User: The target is a putative phage head-tail adaptor.

Target sequence: MKISLFNERITILQSETKTDKIGNHLNEWTEFYSCFATISNENPQEVTEHGVRYDNSKLDFTIRYSSEVANISSIGYQIQFKEELYDILGIDHLNYKKKALKLHCQRVER

Starting minibinder: SVEENLRIVIFFLMQEIPTMSQEEIADLVYRVFEKAMEKGLTDEEFFDKMFDAIDNGEYYEVMESFLN

The two are predicted to dock like this:
């Protein structure tokens, strides 16, 4: 069953490489943009009780297109939703130019 | 898919019309879509028109035009 969350707040994070005073390169995730998303899950039978806690690991985040998000990509950006981080596996611009973006994401495992 | 695009239209209109519930907006969008199909629009023509109307702030006028 697809999880249908119509209007959820998310935060898009951007990777920044910073150099400390000693010259070490540090990777830091900073808030890039916050917006609302409609969320779906591509695995509609994911409520099975035993081996499916990974079933919520793949989510699609659909957001409204804007100039702020025009240049996000699967590299250098992550999604934060309800205290979890998601890697962006792919971005679908859909057939209706500059209207919506669908972000195919997977939860980051610790 | 038609279902996915209808979901996106509803999602966008929720942002534009915060005084209407999701249920009310969904009912409106389904009625408008049905009327557009009766008038002979393709799915693509309807969604192009609706997405443009939402961007331009003309969604009330466009939806009323389908309902007439």
């Amino acid at each position: 069953m697809k999880i249908s969350l119509f209007n959820e707040r998310i935060t898009i994070l951007q990777s920044e490489t910073k150099t400390d005073k000693i010259g070490n390169h540090l990777n830091e995730w900073t808030e890039f943009y916050s917006c609302f998303a409609t969320i779906s899950n591509e695995n509609p039978q994911e409520v099975t009780e035993h081996g499916v806690r990974y079933d919520n690991s793949k989510l699609d985040f659909t957001i409204r297109y804007s100039s702020e998000v025009a240049n996000i990509s699967s590299i250098g950006y992550q999604i934060q939703f309800k205290e979890e981080l998601y890697d962006i596996l792919g971005i679908d611009h859909l057939n209706y130019k500059k209207k919506a973006l669908k972000l195919h994401c997977q939860r980051v495992e610790r | 898919s038609v279902e996915e695009n209808l979901r996106i239209v509803i999602f966008f209109l929720m942002q534009e019309i915060p005084t209407m519930s999701q249920e009310e907006i969904a009912d409106l969008v389904y009625r408008v879509f049905e009327k557009a199909m009766e008038k002979g629009l393709t799915d693509e023509e309807f969604f192009d028109k609706m997405f443009d109307a939402i961007d331009n702030g003309e969604y009330y006028e466009v939806m009323e035009s389908f309902l007439n």

Every structure and outcome here is computed, not measured, with each effect resting on a prediction of the interface.

True or false: compared with the starting design, mutating the binder with F11L and F51A changes predicted binding very little.

Advisor: False; predicted binding deteriorates. In helix 1, L11 keeps the phenylalanine's contacts with target F36, A37 and I63 but trades T38 for N7. In helix 3, A51 no longer reaches target Y96 and K99. The pose shifts, and binder R7 loses its hydrogen bonds. Neither mutation can be blamed individually.

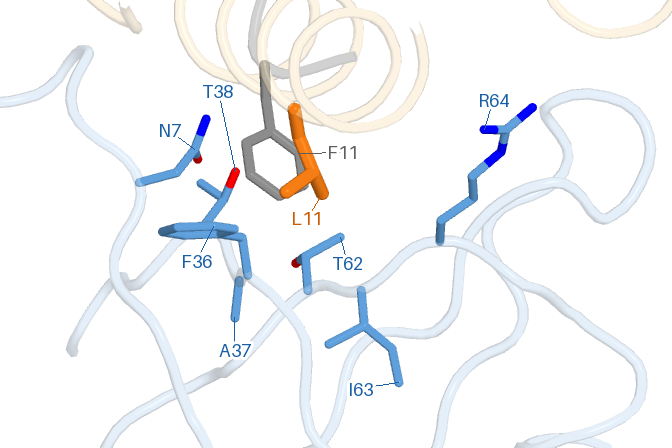
F11L near target F36, A37 and I63, with the old side chain gray, the new one orange and target residues blue. The close-ups each come from a single predicted structure, whose polar contacts are dashed; the text goes by what most predictions agree on, which may be fewer bonds.

User: So if I introduce M14Q and F51Y, does predicted binding go down?

Advisor: Yes, it drops. Q14, in helix 1, replaces packing against target F6 and N7 with a hydrogen bond to N7. Y51 keeps target K99 but loses Y96, as does binder N5, so poorer packing there may contribute.

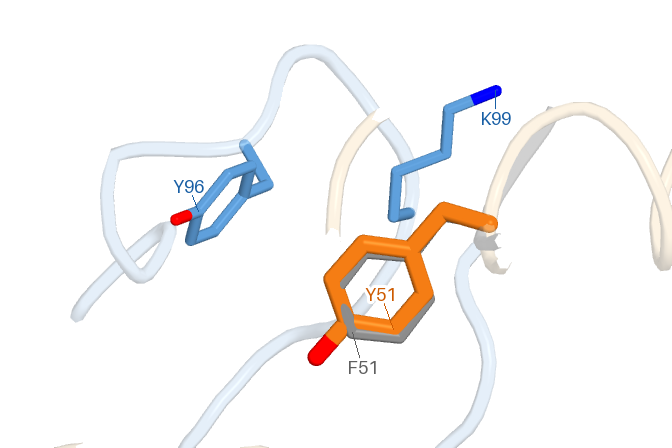
F51Y beside target Y96 and K99.

User: Is the R7Y variant worth pursuing for binding?

Advisor: No, it is predicted to bind worse. In helix 1, R7 rests against target F6 and hydrogen-bonds to T38 and the I39 backbone. With tyrosine, the binder has no reliable placement, perhaps because a rigid ring cannot mimic arginine's flexible reach.

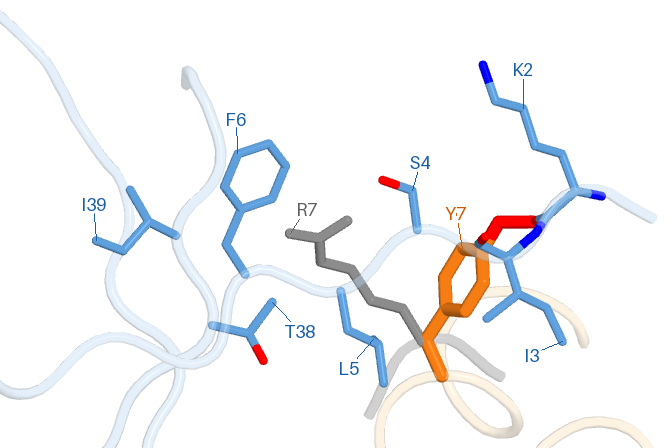
R7Y near target F6, T38 and I39.

User: True or false: R7H changes predicted binding very little.

Advisor: False; it deteriorates, again with an uncertain pose. Histidine can hydrogen-bond, but it too is a short ring, so polarity alone seems unable to replace arginine. The starting design remains the running best.

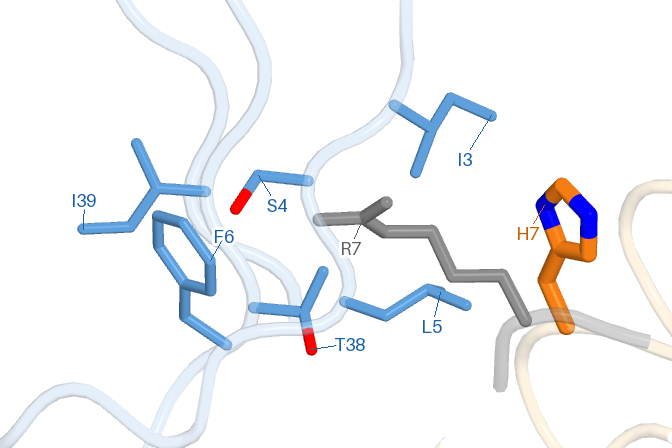
R7H near target F6, T38 and I39.

User: If I introduce F11N and Q22L, does predicted binding go down?

Advisor: Yes, sharply, and no dependable pose emerges. F11N puts a small polar group where a ring covered target F36, A37, T38 and I63, plausibly a costly exchange. Q22L also alters a helix 2 contact with target F6, so the cause is not isolated.

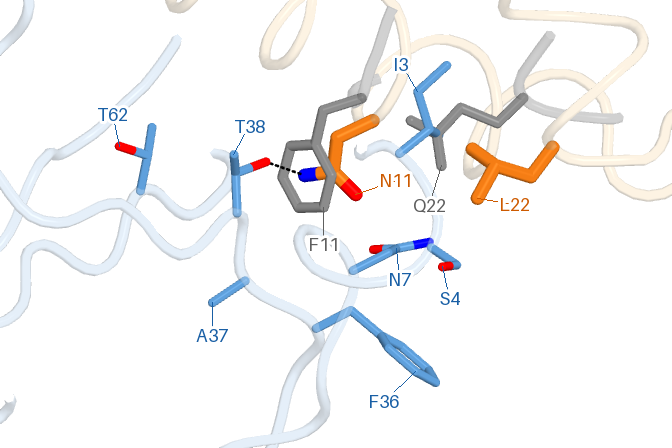
F11N and Q22L near target N7, F36, A37 and T38.

User: Is the I8L, F11N variant worth pursuing?

Advisor: No, it is expected to bind far worse, with no trustworthy pose. I8L conservatively changes a helix 1 residue lying against target T62. Both designs with F11N fare badly, suggesting that position 11 needs hydrophobic bulk.

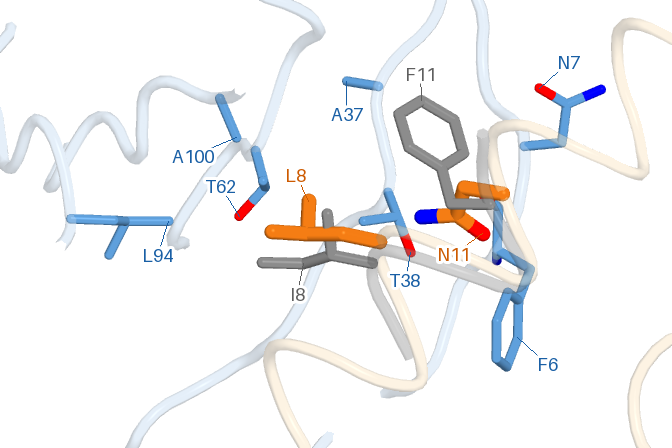
F11N and I8L, overlaid on the earlier pose, near target A37, T38 and T62.

User: True or false: M14Q with Y30V changes predicted binding very little.

Advisor: False; it improves, making this the running best. Q14 again exchanges packing for a hydrogen bond to target N7. In helix 2, V30 grazes target M1 and I3, where tyrosine made no lasting contact. Binder E3 and L6 now meet target I3, while R7 gives up its earlier contacts, hydrogen bonds included, for target L5. The pair may help the binder settle against the target's N-terminal loop.

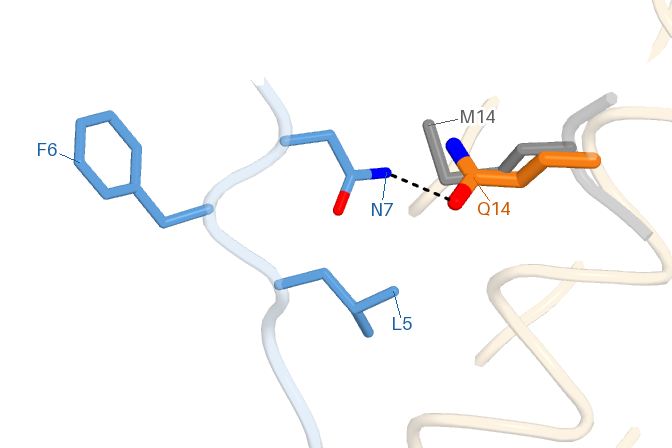
M14Q beside target L5, F6 and N7.

User: If I add I10A, F12A and D52E, does predicted binding go down?

Advisor: Yes, steeply, leaving the pose uncertain. The alanines strip helix 1 of side chains that touch the target: I10 at I3 and L5, and F12 at R64, K99 and A100. That seems likelier to matter than lengthening D52, which only brushed target K99, but the effects are not separated.

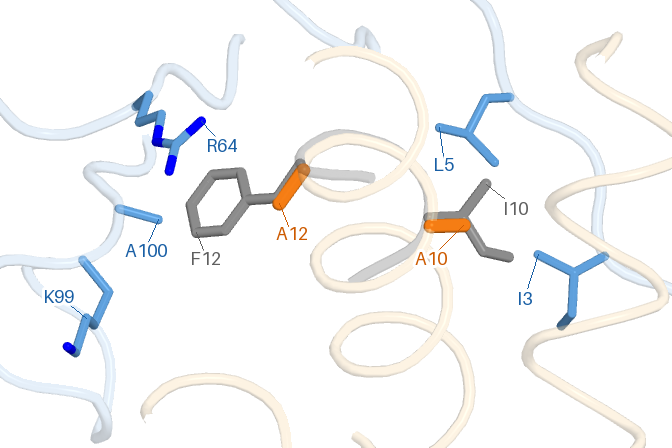
F12A and I10A, overlaid on the earlier pose, near target I3, L5, R64, K99 and A100.

User: Is the E44V, F51Y variant worth pursuing?

Advisor: No, its predicted binding is far worse. Position 44, in helix 3, has no persistent target contact either way, and Y51 still meets target Y96 and K99. Binder R7 leaves target L5 and V30 gains M1, but such small changes hardly explain the drop.

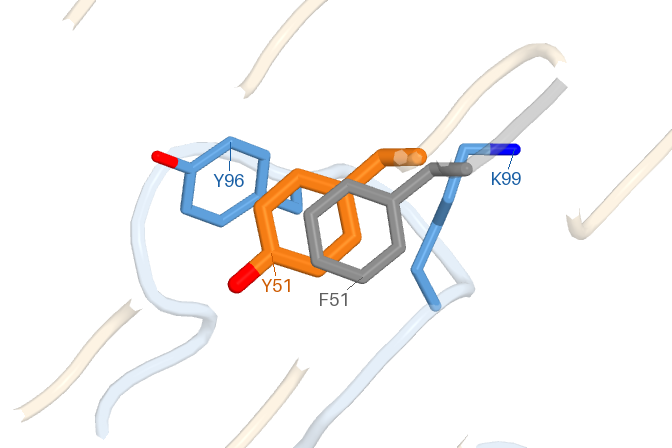
F51Y against target Y96 and K99.

User: True or false: E23Y changes predicted binding very little.

Advisor: False; it deteriorates greatly, and the pose becomes unreliable. E23, in helix 2, has no stable target contact, so the contacts offer no explanation.

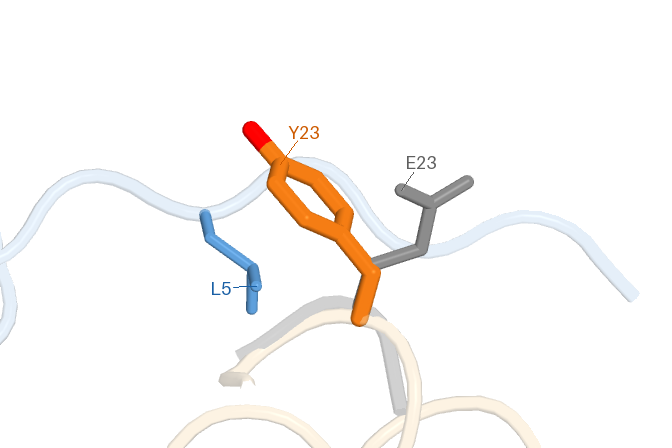
E23Y near target L5.

User: If I introduce F51Y alone, does predicted binding go down?

Advisor: Yes, it drops. The ring still lies against target Y96 and K99, though binder R7 loses target L5. The added hydroxyl gains no hydrogen bond to the target and may be awkward to bury. The larger drop alongside E44V suggests that mutation does its own harm.

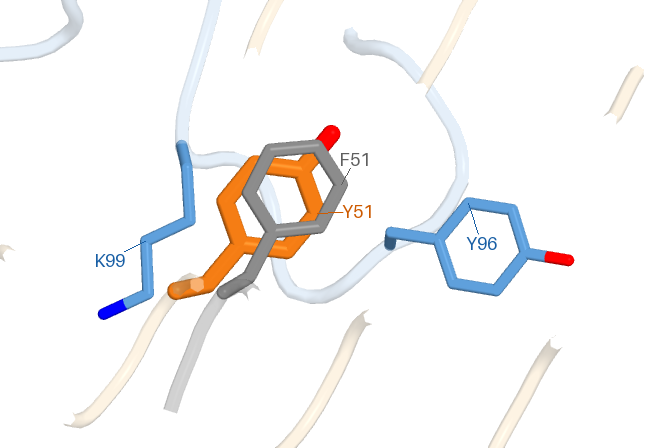
F51Y next to target Y96 and K99.

User: Is the V30M, F51M variant worth pursuing?

Advisor: No, it is predicted to bind far worse, without a credible pose. M30 might crowd target M1 and I3, which valine only skims, or flexible M51 might cover target Y96 and K99 less well than a ring.

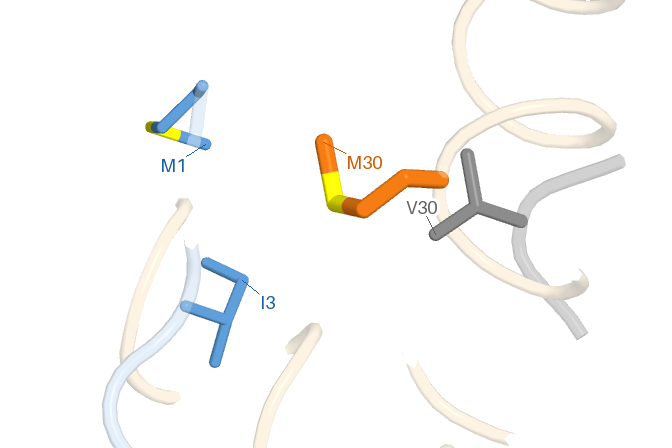
V30M beside target M1 and I3.

User: True or false: F11Y, E34W and F51V together change predicted binding very little.

Advisor: False; it deteriorates greatly. Y11 adds hydrogen bonds to the target backbone at F36 and R64, and W34, in helix 2, firms up a faint contact with target M1. However, V51 and binder N5 lose target Y96, while binder R7 and Q22 lose interactions with target L5. The losses apparently outweigh the gains.

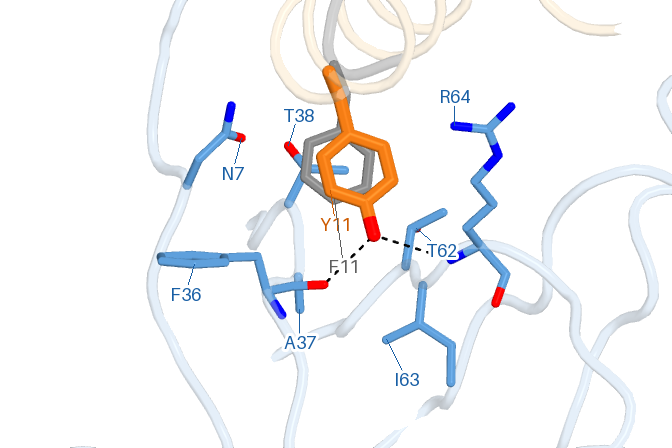
F11Y among target F36, A37, T38, I63 and R64.

User: If I introduce E4M, F47S and D52W, does predicted binding go down?

Advisor: Yes, severely, and the binder cannot be placed with confidence. M4, in helix 1, cannot keep glutamate's salt bridge to target K102. In helix 3, S47 removes a ring from target Y96, and W52 adds bulk near target K99. Any of these could contribute.

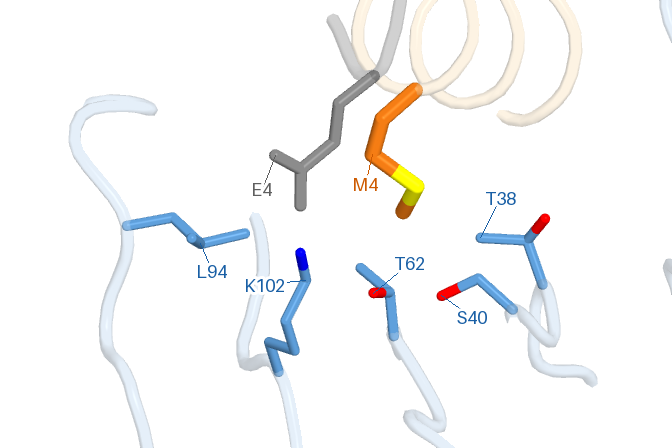
E4M near target L94 and K102.

User: Is the I8L, F11L, F33Y variant worth pursuing?

Advisor: Yes, it is predicted to bind better and becomes the running best. L11 keeps target F36, A37 and I63, exchanging N7 and T38 for T62. L8 loosens its contact with target T62 and brushes A100, while Y33, in helix 2, just reaches target M1. Binder Q14 gains target F36, and binder Q22 and D48 hydrogen-bond to the target's N7 backbone and Y96, respectively. Binder E4 loses its salt bridge, and N5 its packing on target Y96. The credit cannot be divided, but leucine evidently suits position 11 in this setting.

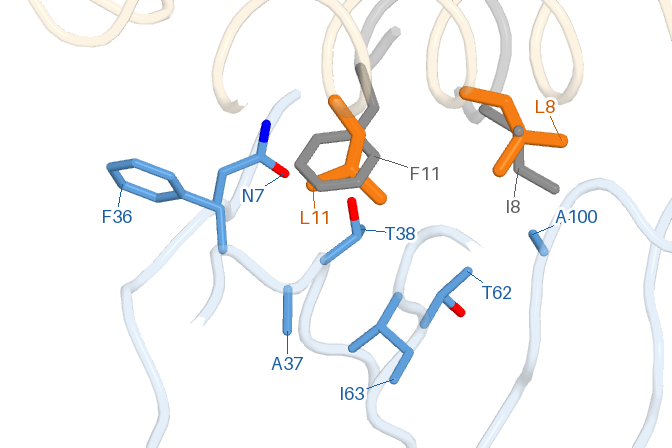
F11L and I8L near target F36, A37, T62, I63 and A100.

User: True or false: compared with the running best, F51L changes predicted binding very little.

Advisor: True. F51 now contacts only target K99, whereas L51 meets both K99 and Y96. A sizeable nonpolar side chain seems sufficient here, but without a clear gain, F51 stays.

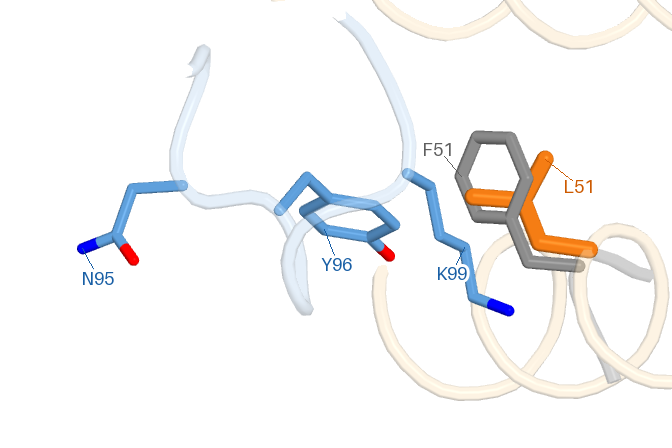
F51L beside target Y96 and K99.

User: If I introduce N5P, does predicted binding go down?

Advisor: No, it goes up, and the mutation is kept. N5 had no regular target contact left, while P5 sits against target Y96, although binder D48 loses its hydrogen bond there. Proline stacks well on aromatic rings and is tolerated near the start of a helix, which may explain the gain.

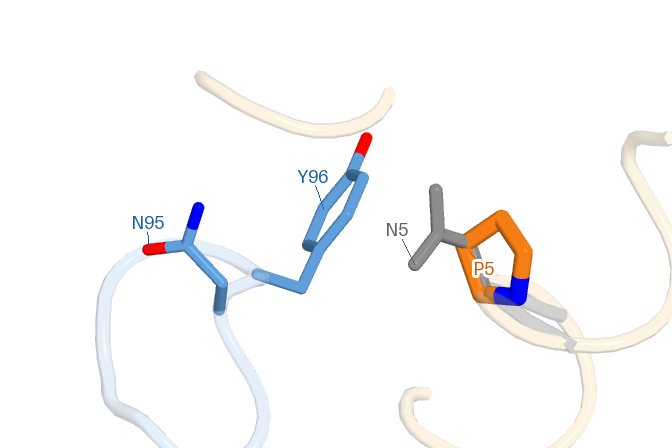
N5P beside target N95 and Y96.

User: Which design is best overall, and what does this target want?

Advisor: The best carries N5P, I8L, F11L, M14Q, Y30V and F33Y. It is predicted to bind far better than the start, with a confidently modelled interface.

Final sequence: SVEEPLRLVILFLQQEIPTMSQEEIADLVVRVYEKAMEKGLTDEEFFDKMFDAIDNGEYYEVMESFLN

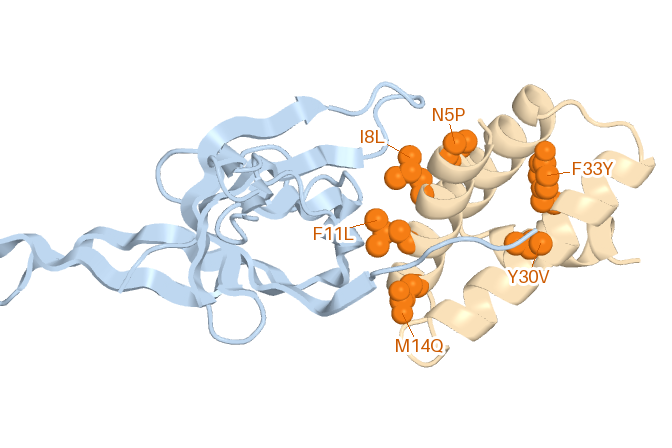
The final complex, with the target pale blue, the binder pale orange and side chains that differ from the start as orange spheres.

The predictions favor a largely hydrophobic face on helix 1: leucine at 11 against target F36, A37, T62 and I63, L8 at target A100, and F12 across target R64, K99 and A100. Target Y96 suits proline at binder position 5, with phenylalanine or leucine at 51. Binder L6, R7, I10, V30 and Y33 cover the target's N-terminal loop.

Polar residues complete the modelled interface. Binder Q14 rests on target F36, Q15 and Q22 hydrogen-bond to the target backbone at F36 and N7, and acidic E16 and D55 pair with target R64, D55 also with K99.

The predictions argue against tyrosine or histidine at 7, tyrosine at 23 or 51, and probably valine at 44. Asparagine at 11, alanines at 10 and 12, and alanine or valine at 51 also look unfavorable, though they appear only alongside other mutations.